# Mutating a nanobody against a HAD family hydrolase

The target was a HAD family hydrolase from Bacilli, possibly one domain of it: MTEIKNIIFDWDNTLFPFKEKYWELAHRQLFSEQLGPFTDQELNRFMEKYHEFDELLWPQVHQRKMTIEELREERLSLTIEYFDLKVDENYLTGFFKKFLNRLFELIEPDEQLIQNLKNLSKTTNLPY

The starting nanobody was: EVQLLESGGGLVQPGGSLRLSCAASGRPFILFRMAWFRQAPGKERELVSEIRISGKTNYADSVKGRFTISRDNSKNTLYLQMNSLKPEDTAVYYCNAKTISSFSRTDYWGQGTLVTVSS

Predicted complex (target, then binder):
Amino acid sequence: MTEIKNIIFDWDNTLFPFKEKYWELAHRQLFSEQLGPFTDQELNRFMEKYHEFDELLWPQVHQRKMTIEELREERLSLTIEYFDLKVDENYLTGFFKKFLNRLFELIEPDEQLIQNLKNLSKTTNLPY
Amino acid sequence: EVQLLESGGGLVQPGGSLRLSCAASGRPFILFRMAWFRQAPGKERELVSEIRISGKTNYADSVKGRFTISRDNSKNTLYLQMNSLKPEDTAVYYCNAKTISSFSRTDYWGQGTLVTVSS
């Protein structure tokens, strides 16, 4: 579990051709469940702004002015602020764990992707 | 790591107008709630106006209809247009930038610009 979570960590950065599919779907499902109800258009607008903040923050990570963990919370905080939604701090700090669990649930039936992740875990010297 | 520099203060007669500017540097301007505060001699610092990252604005009752806050994200600049100025508007005006994430909950402040409304 921790090994795959570490690999999925790097996935946020470019590891797999399926990032758009599973990364987007996991976020959409969680946002719809936890912040909704959303119409399809409202969820699309939320996701568009979420991507926009993600892109604005990555240069700070590349310059080592922000960690990846900080970026993950900041992009969510900014998007929630933009749409004037109300959440507590526990939602913000707990979100990435829920995202990883949902992401793993979506990937688990994809045997080819699981095999690709197992191959990559060998380069990090971690047993699976 | 955010630096704020106000300008545009000065001496003006009652009923006059001034436009304050605040140049921000260091981090992308769009990431902050921005505000103007003021502090008159012998008084506590008070909120004048706030503009959120969405563009939503808020004003103190004492300035509604006379002051307009705006931001230009491409120039990293905050503005306060002050019209129909009154002697009670005399104060040092401060630019404020506030982060909203739990990792960096810090208010950044400029050094202030003096506005004097007097005949």

The site was mostly helical, with a hydrophobic patch (target Phe53, Leu57, Leu78 and Tyr82) and many acidic residues, including target Glu73, Glu74, Glu81 and Asp84. The binder met the patch with Leu31 in CDR1, Ile53 in CDR2 and Ile100 in CDR3.

Residues below are the binder's unless assigned to the target, and numbering is sequential along each chain. All structures and changes in binding were computed, not measured.

## Step 1: Arg27 to Asn, Leu31 to His, Ser102 to Thr

This variant was predicted to bind more weakly than the start. Leu31 had lain on the hydrophobic patch, while Arg27 and Ser102 had hydrogen-bonded to target Gln60 and Glu73, respectively. No reliable pose emerged, but polar histidine plausibly suited the patch poorly.

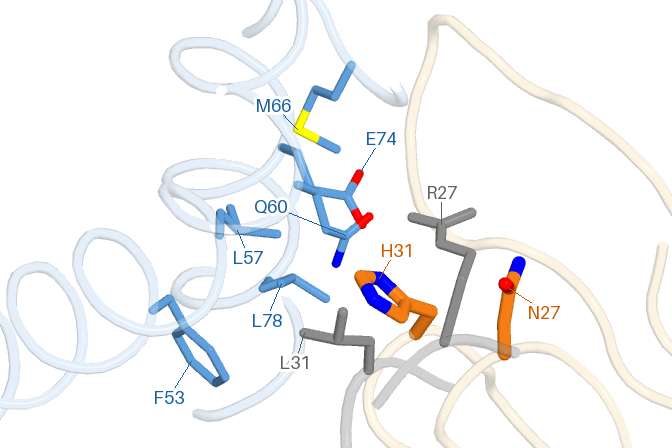
Leu31 to His and Arg27 to Asn near target Phe53, Leu57 and Gln60, with old side chains gray, new ones orange and target residues blue. In every panel, a dashed line is a polar contact in that particular model; the discussion ignores those that don't recur across predictions.

## Step 2: Arg27 to Lys, Phe103 to Ser

The pair ranked lower than the start. Serine removed a CDR3 ring that had rested against target Glu69, Glu70 and Glu73, but the variant could not be placed with confidence, leaving the cause open.

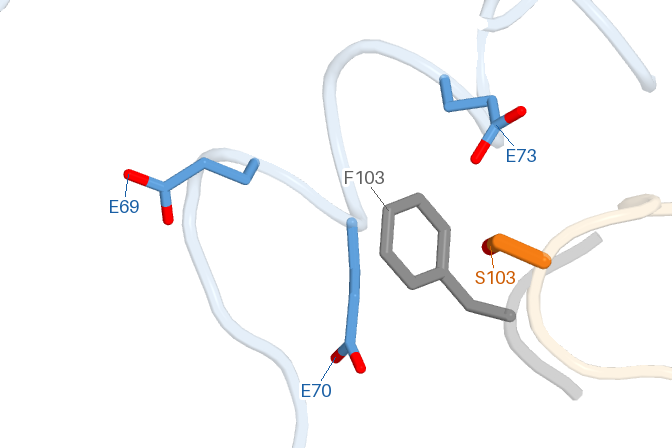
Phe103 to Ser, laid onto the earlier pose, beside target Glu69, Glu70 and Glu73.

## Step 3: Leu31 to Phe, Arg33 to Lys, Ile53 to Gln, Ser101 to Gly

The predicted effect was strongly negative, and the start remained the current lead. These mutations altered two residues on the hydrophobic patch, along with the salt-bridge partner Arg33 at target Glu81 and the hydrogen-bond partner Ser101 at target Glu74. Without a dependable pose, none could be singled out.

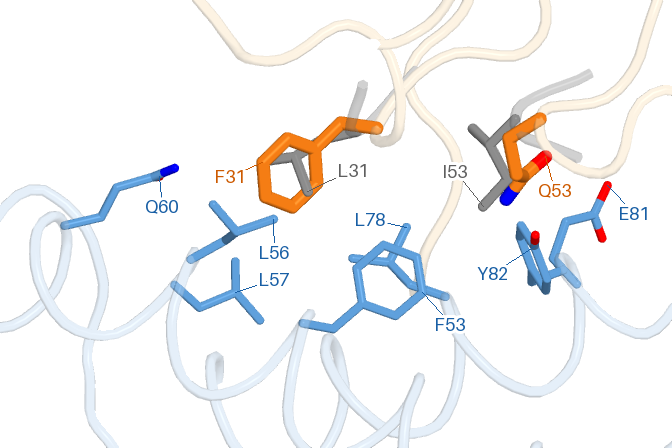
Leu31 to Phe and Ile53 to Gln near target Phe53, Leu57, Leu78 and Tyr82.

## Step 4: Ser54 to Asn, Ile100 to Val

This design was predicted to bind more tightly and became the current lead. In CDR2, Asn54 kept serine's packing against target Tyr82 and added hydrogen bonds to that residue's backbone and to target Asp84. Val100 touched target Leu78 and Glu81 as isoleucine had, so the longer-reaching amide seemed the likelier contributor, though it was not tested alone.

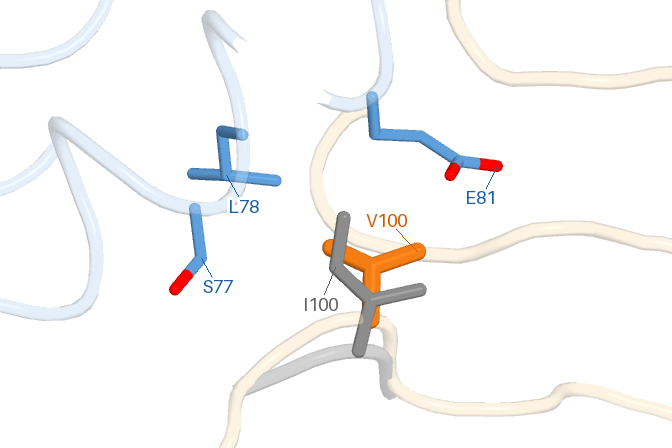
Ile100 to Val beside target Ser77, Leu78 and Glu81.

## Step 5: Phe29 to Ile, Ser104 to Arg

The variant ranked higher, and both mutations were carried forward. Ser104 had no stable partner, whereas the long, positive arginine formed a salt bridge with target Glu70. Position 29 made no lasting contact either way. Elsewhere, Leu31 traded target Leu78 for Leu56, and Ser101 lost its hydrogen bond to target Glu74.

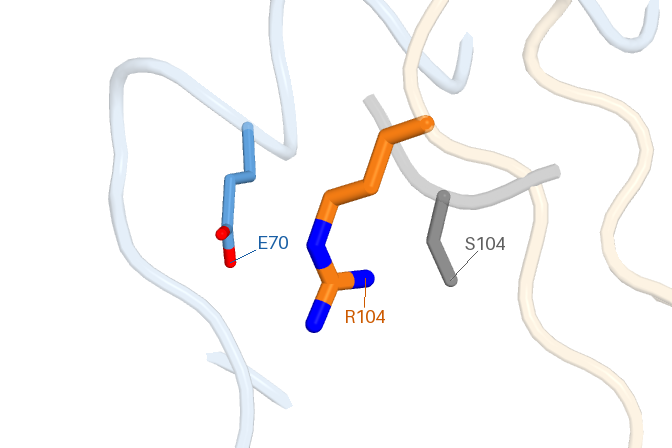
Ser104 to Arg beside target Glu70.

## Step 6: Arg52 to Asn, Phe103 to Pro

This was expected to be a weaker binder than the current lead. Arg52 had formed salt bridges with target Glu81 and Asp84, while the short, neutral asparagine only grazed the former. Proline gave up most of the packing against target Glu73. Losing charge pairing on so acidic a surface probably mattered.

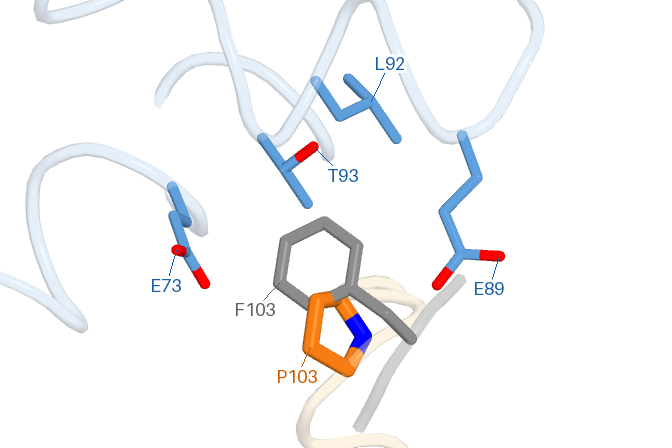
Phe103 to Pro near target Glu73 and Thr93.

## Step 7: Gly26 to Phe, Val100 to Ala, Phe103 to Met, Arg104 to Tyr

Predicted binding was essentially unchanged, so the current lead stayed. Ala100 lost target Glu81 but gained a backbone hydrogen bond to target Glu74, and Tyr104 replaced the salt bridge to target Glu70 with packing. Met103 still lay against target Glu73, and Phe26 hardly reached the surface. Gains and losses may have cancelled.

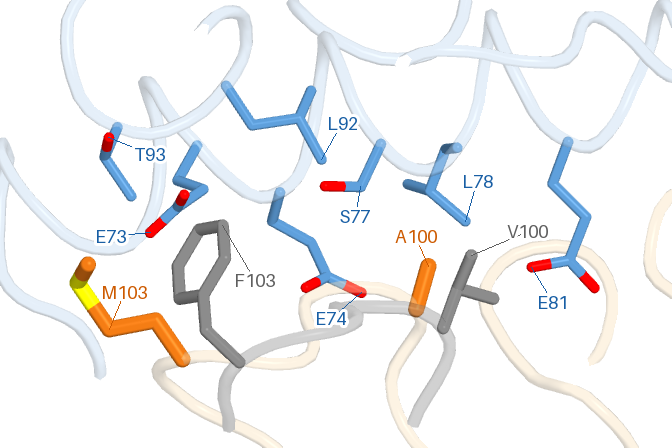
Val100 to Ala and Phe103 to Met near target Glu73, Glu74, Ser77 and Leu78.

## Step 8: Arg27 to Glu, Ile30 to Val, Ser102 to Ala, Phe103 to Ser

The combination was predicted to bind better and took over as the current lead. Ser103 and the Ala102 backbone both hydrogen-bonded to target Glu73, Ala102 packed against target Glu89, and Ser101 regained its bond to target Glu74. Glu27 still leaned on target Gln60, and Val30 remained marginal. Small residues may have let CDR3 settle closer, although Ser103 had also appeared in the lower-ranked step 2.

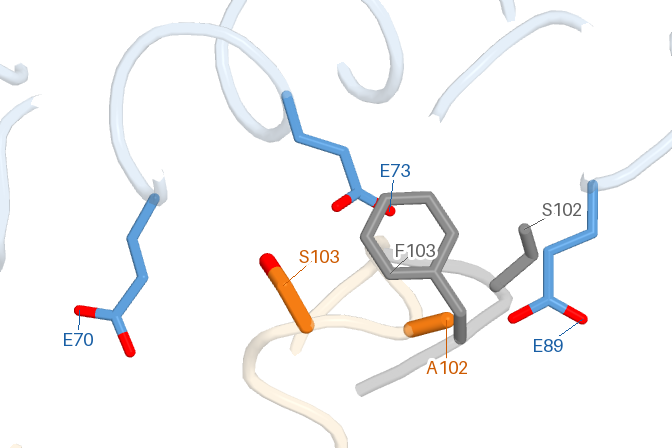
Phe103 to Ser and Ser102 to Ala near target Glu73 and Glu89, with the old binder laid onto the new pose.

## Step 9: Asn54 to Ile, Ser101 to Ala, Ala102 to Asn, Arg104 to Val

This set ranked far lower and gave no trustworthy pose. It removed the Asn54 amide that had bonded to target Tyr82 and Asp84, plus the Ser101 hydroxyl and Arg104 charge, both by then directed at target Glu74. Nonpolar replacements presumably could not satisfy those partners.

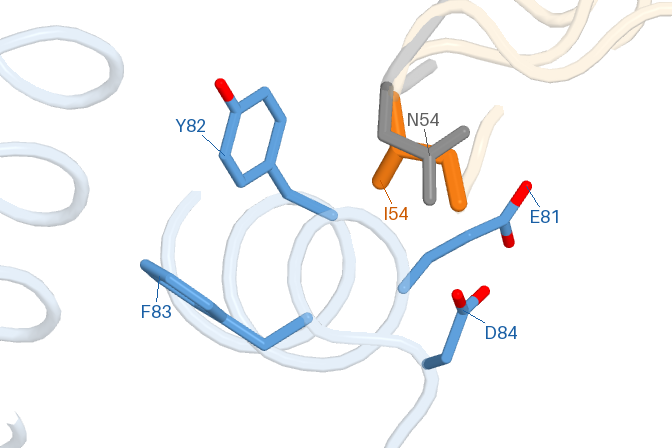
Asn54 to Ile, laid onto the earlier pose, near target Tyr82 and Asp84.

## Step 10: Glu27 to Lys, Lys98 to Asp, Asp107 to Ser

The predicted effect was negative. Lys27 rested on target Gln60 as glutamate had, and positions 98 and 107 held no steady contact before or after. The salt bridge to target Glu81 passed from Arg33 to Arg52, hinting at an indirect shift, but the contacts did not clearly explain the loss.

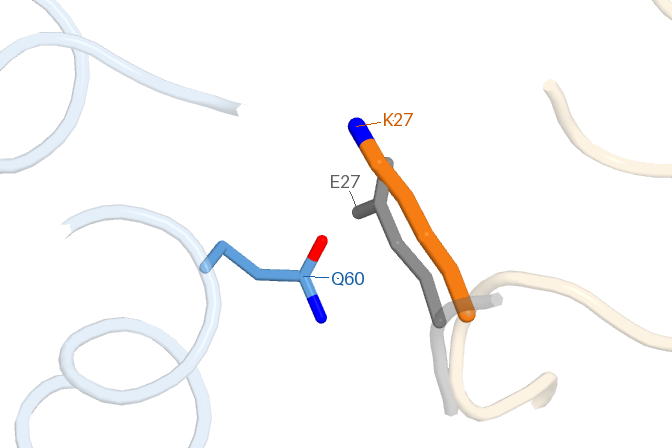
Glu27 to Lys beside target Gln60.

## Step 11: Leu31 to Lys, Ala102 to Lys, Ser103 to Ala

The variant was predicted to bind worse. Lys31 and Lys102 gained salt bridges to target Glu74 and Glu89, respectively. However, position 31 left target Phe53, Leu56 and Leu57, and positions 102 and 103 lost their hydrogen bonds to target Glu73. The new charge pairs apparently did not repay those losses.

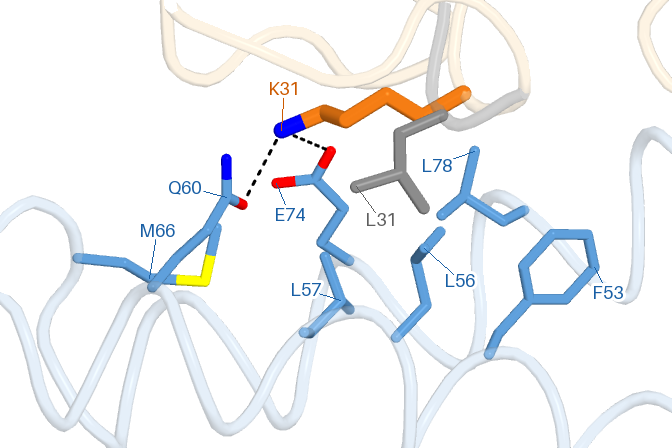
Leu31 to Lys near target Phe53, Leu56, Leu57 and Glu74.

## Step 12: Leu31 to Phe, Ser101 to Ala, Arg104 to Ser, Asp107 to Ser

A much weaker binder was predicted. Phe31 stayed on the patch but exchanged target Phe53 for Leu78. Ala101 and Ser104 gave up the hydrogen bond and salt bridge to target Glu74, while position 107 remained unengaged. As in step 9, stripping polar contacts from CDR3 may have contributed.

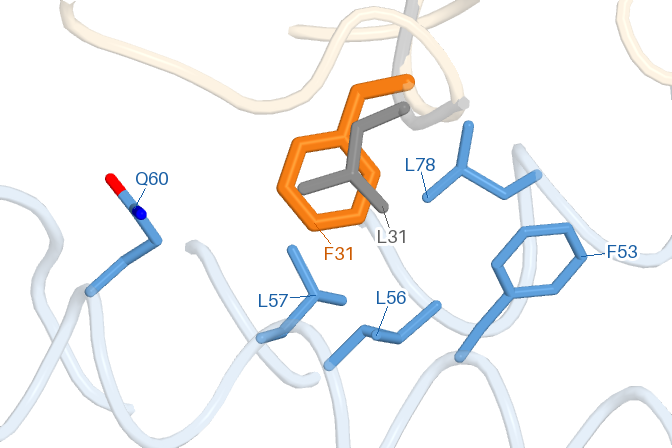
Leu31 to Phe near target Phe53, Leu56, Leu57 and Leu78.

## Step 13: Glu27 to Lys, Phe32 to Leu, Val100 to Ile

This design ranked higher and replaced the step 8 design as the current lead. Lys27 added a salt bridge to target Glu74, absent in step 10, and the larger Ile100 recovered packing against target Glu81. Position 32 had no steady partner either way. The Gly26 backbone gained hydrogen bonds to target Gln60 and Lys65, and Leu31 regained target Leu78. A better-seated CDR1 may have outweighed the lost links from Arg52 to target Asp84 and from Ser101 to target Glu74.

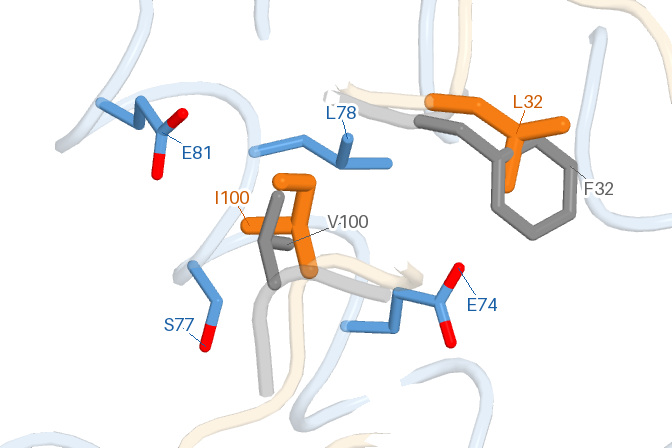
Val100 to Ile and Phe32 to Leu, with target Glu74, Ser77, Leu78 and Glu81.

## Step 14: Lys27 to Arg, Ala102 to Ser, Arg104 to Ser

Binding was predicted to weaken. Arg27 preserved the salt bridge to target Glu74, and Arg104 no longer had a stable contact to lose. Ser102 still hydrogen-bonded to target Glu73 but lacked alanine's packing against target Glu89 and Leu92. That may have contributed, as may Ser101 losing its bond to target Glu73 and Leu31 leaving target Leu78.

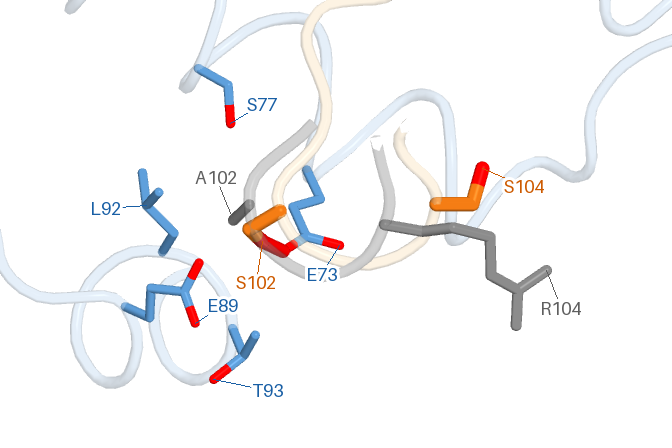
Ala102 to Ser and Arg104 to Ser, with target Glu73, Glu89 and Leu92.

## Step 15: Ile53 to Val, Asn54 to Leu

The pair was predicted to bind far more weakly, and no convincing pose was found. Ile53 had spanned target Phe53, Leu78, Glu81 and Tyr82, and valine offered one carbon less. Leucine could not make the side-chain hydrogen bonds of Asn54. Either mutation could have loosened CDR2.

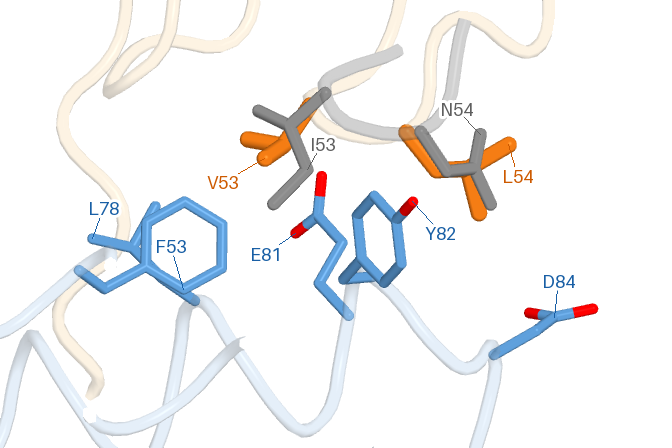
Ile53 to Val and Asn54 to Leu near target Leu78, Tyr82 and Asp84.

## The final design

The best design came from step 13 and ranked far higher than the start: EVQLLESGGGLVQPGGSLRLSCAASGKPIVLLRMAWFRQAPGKERELVSEIRINGKTNYADSVKGRFTISRDNSKNTLYLQMNSLKPEDTAVYYCNAKTISASRRTDYWGQGTLVTVSS

It carried Arg27 to Lys, Phe29 to Ile, Ile30 to Val, Phe32 to Leu, Ser54 to Asn, Ser102 to Ala, Phe103 to Ser and Ser104 to Arg.

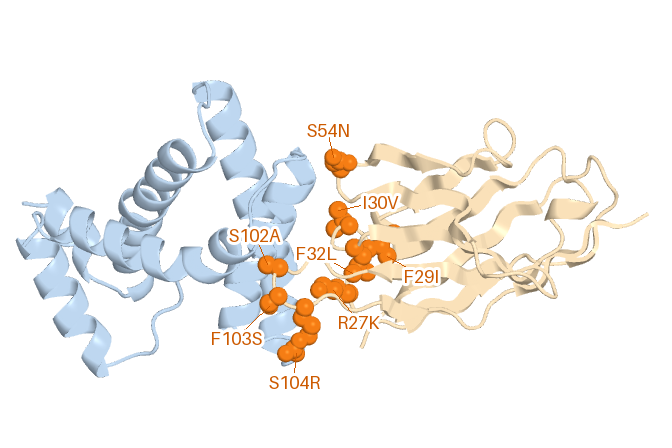
The final complex, with the target pale blue, the binder pale orange and side chains that differ from the start as orange spheres.

## What this target wants from a binder

The predictions favored aliphatic side chains on the hydrophobic patch: Leu31, Ile53, and isoleucine or valine at 100. Around them they favored positive charges, with Lys27 facing target Glu74, Arg33 and Arg52 facing target Glu81, and Lys56 facing target Asp84. They also favored the Asn54 amide for bonding to target Tyr82 and Asp84, and small Ser101 and Ala102 against target Glu73.

Because mutations always came in groups, what to avoid remained an inference. Designs ranked lower whenever they replaced Leu31, put a hydrophobic residue at 54, neutralized Arg52 or removed the Ser101 hydroxyl. Even on this acidic surface, extra salt bridges were not favored at the expense of existing packing and hydrogen bonds.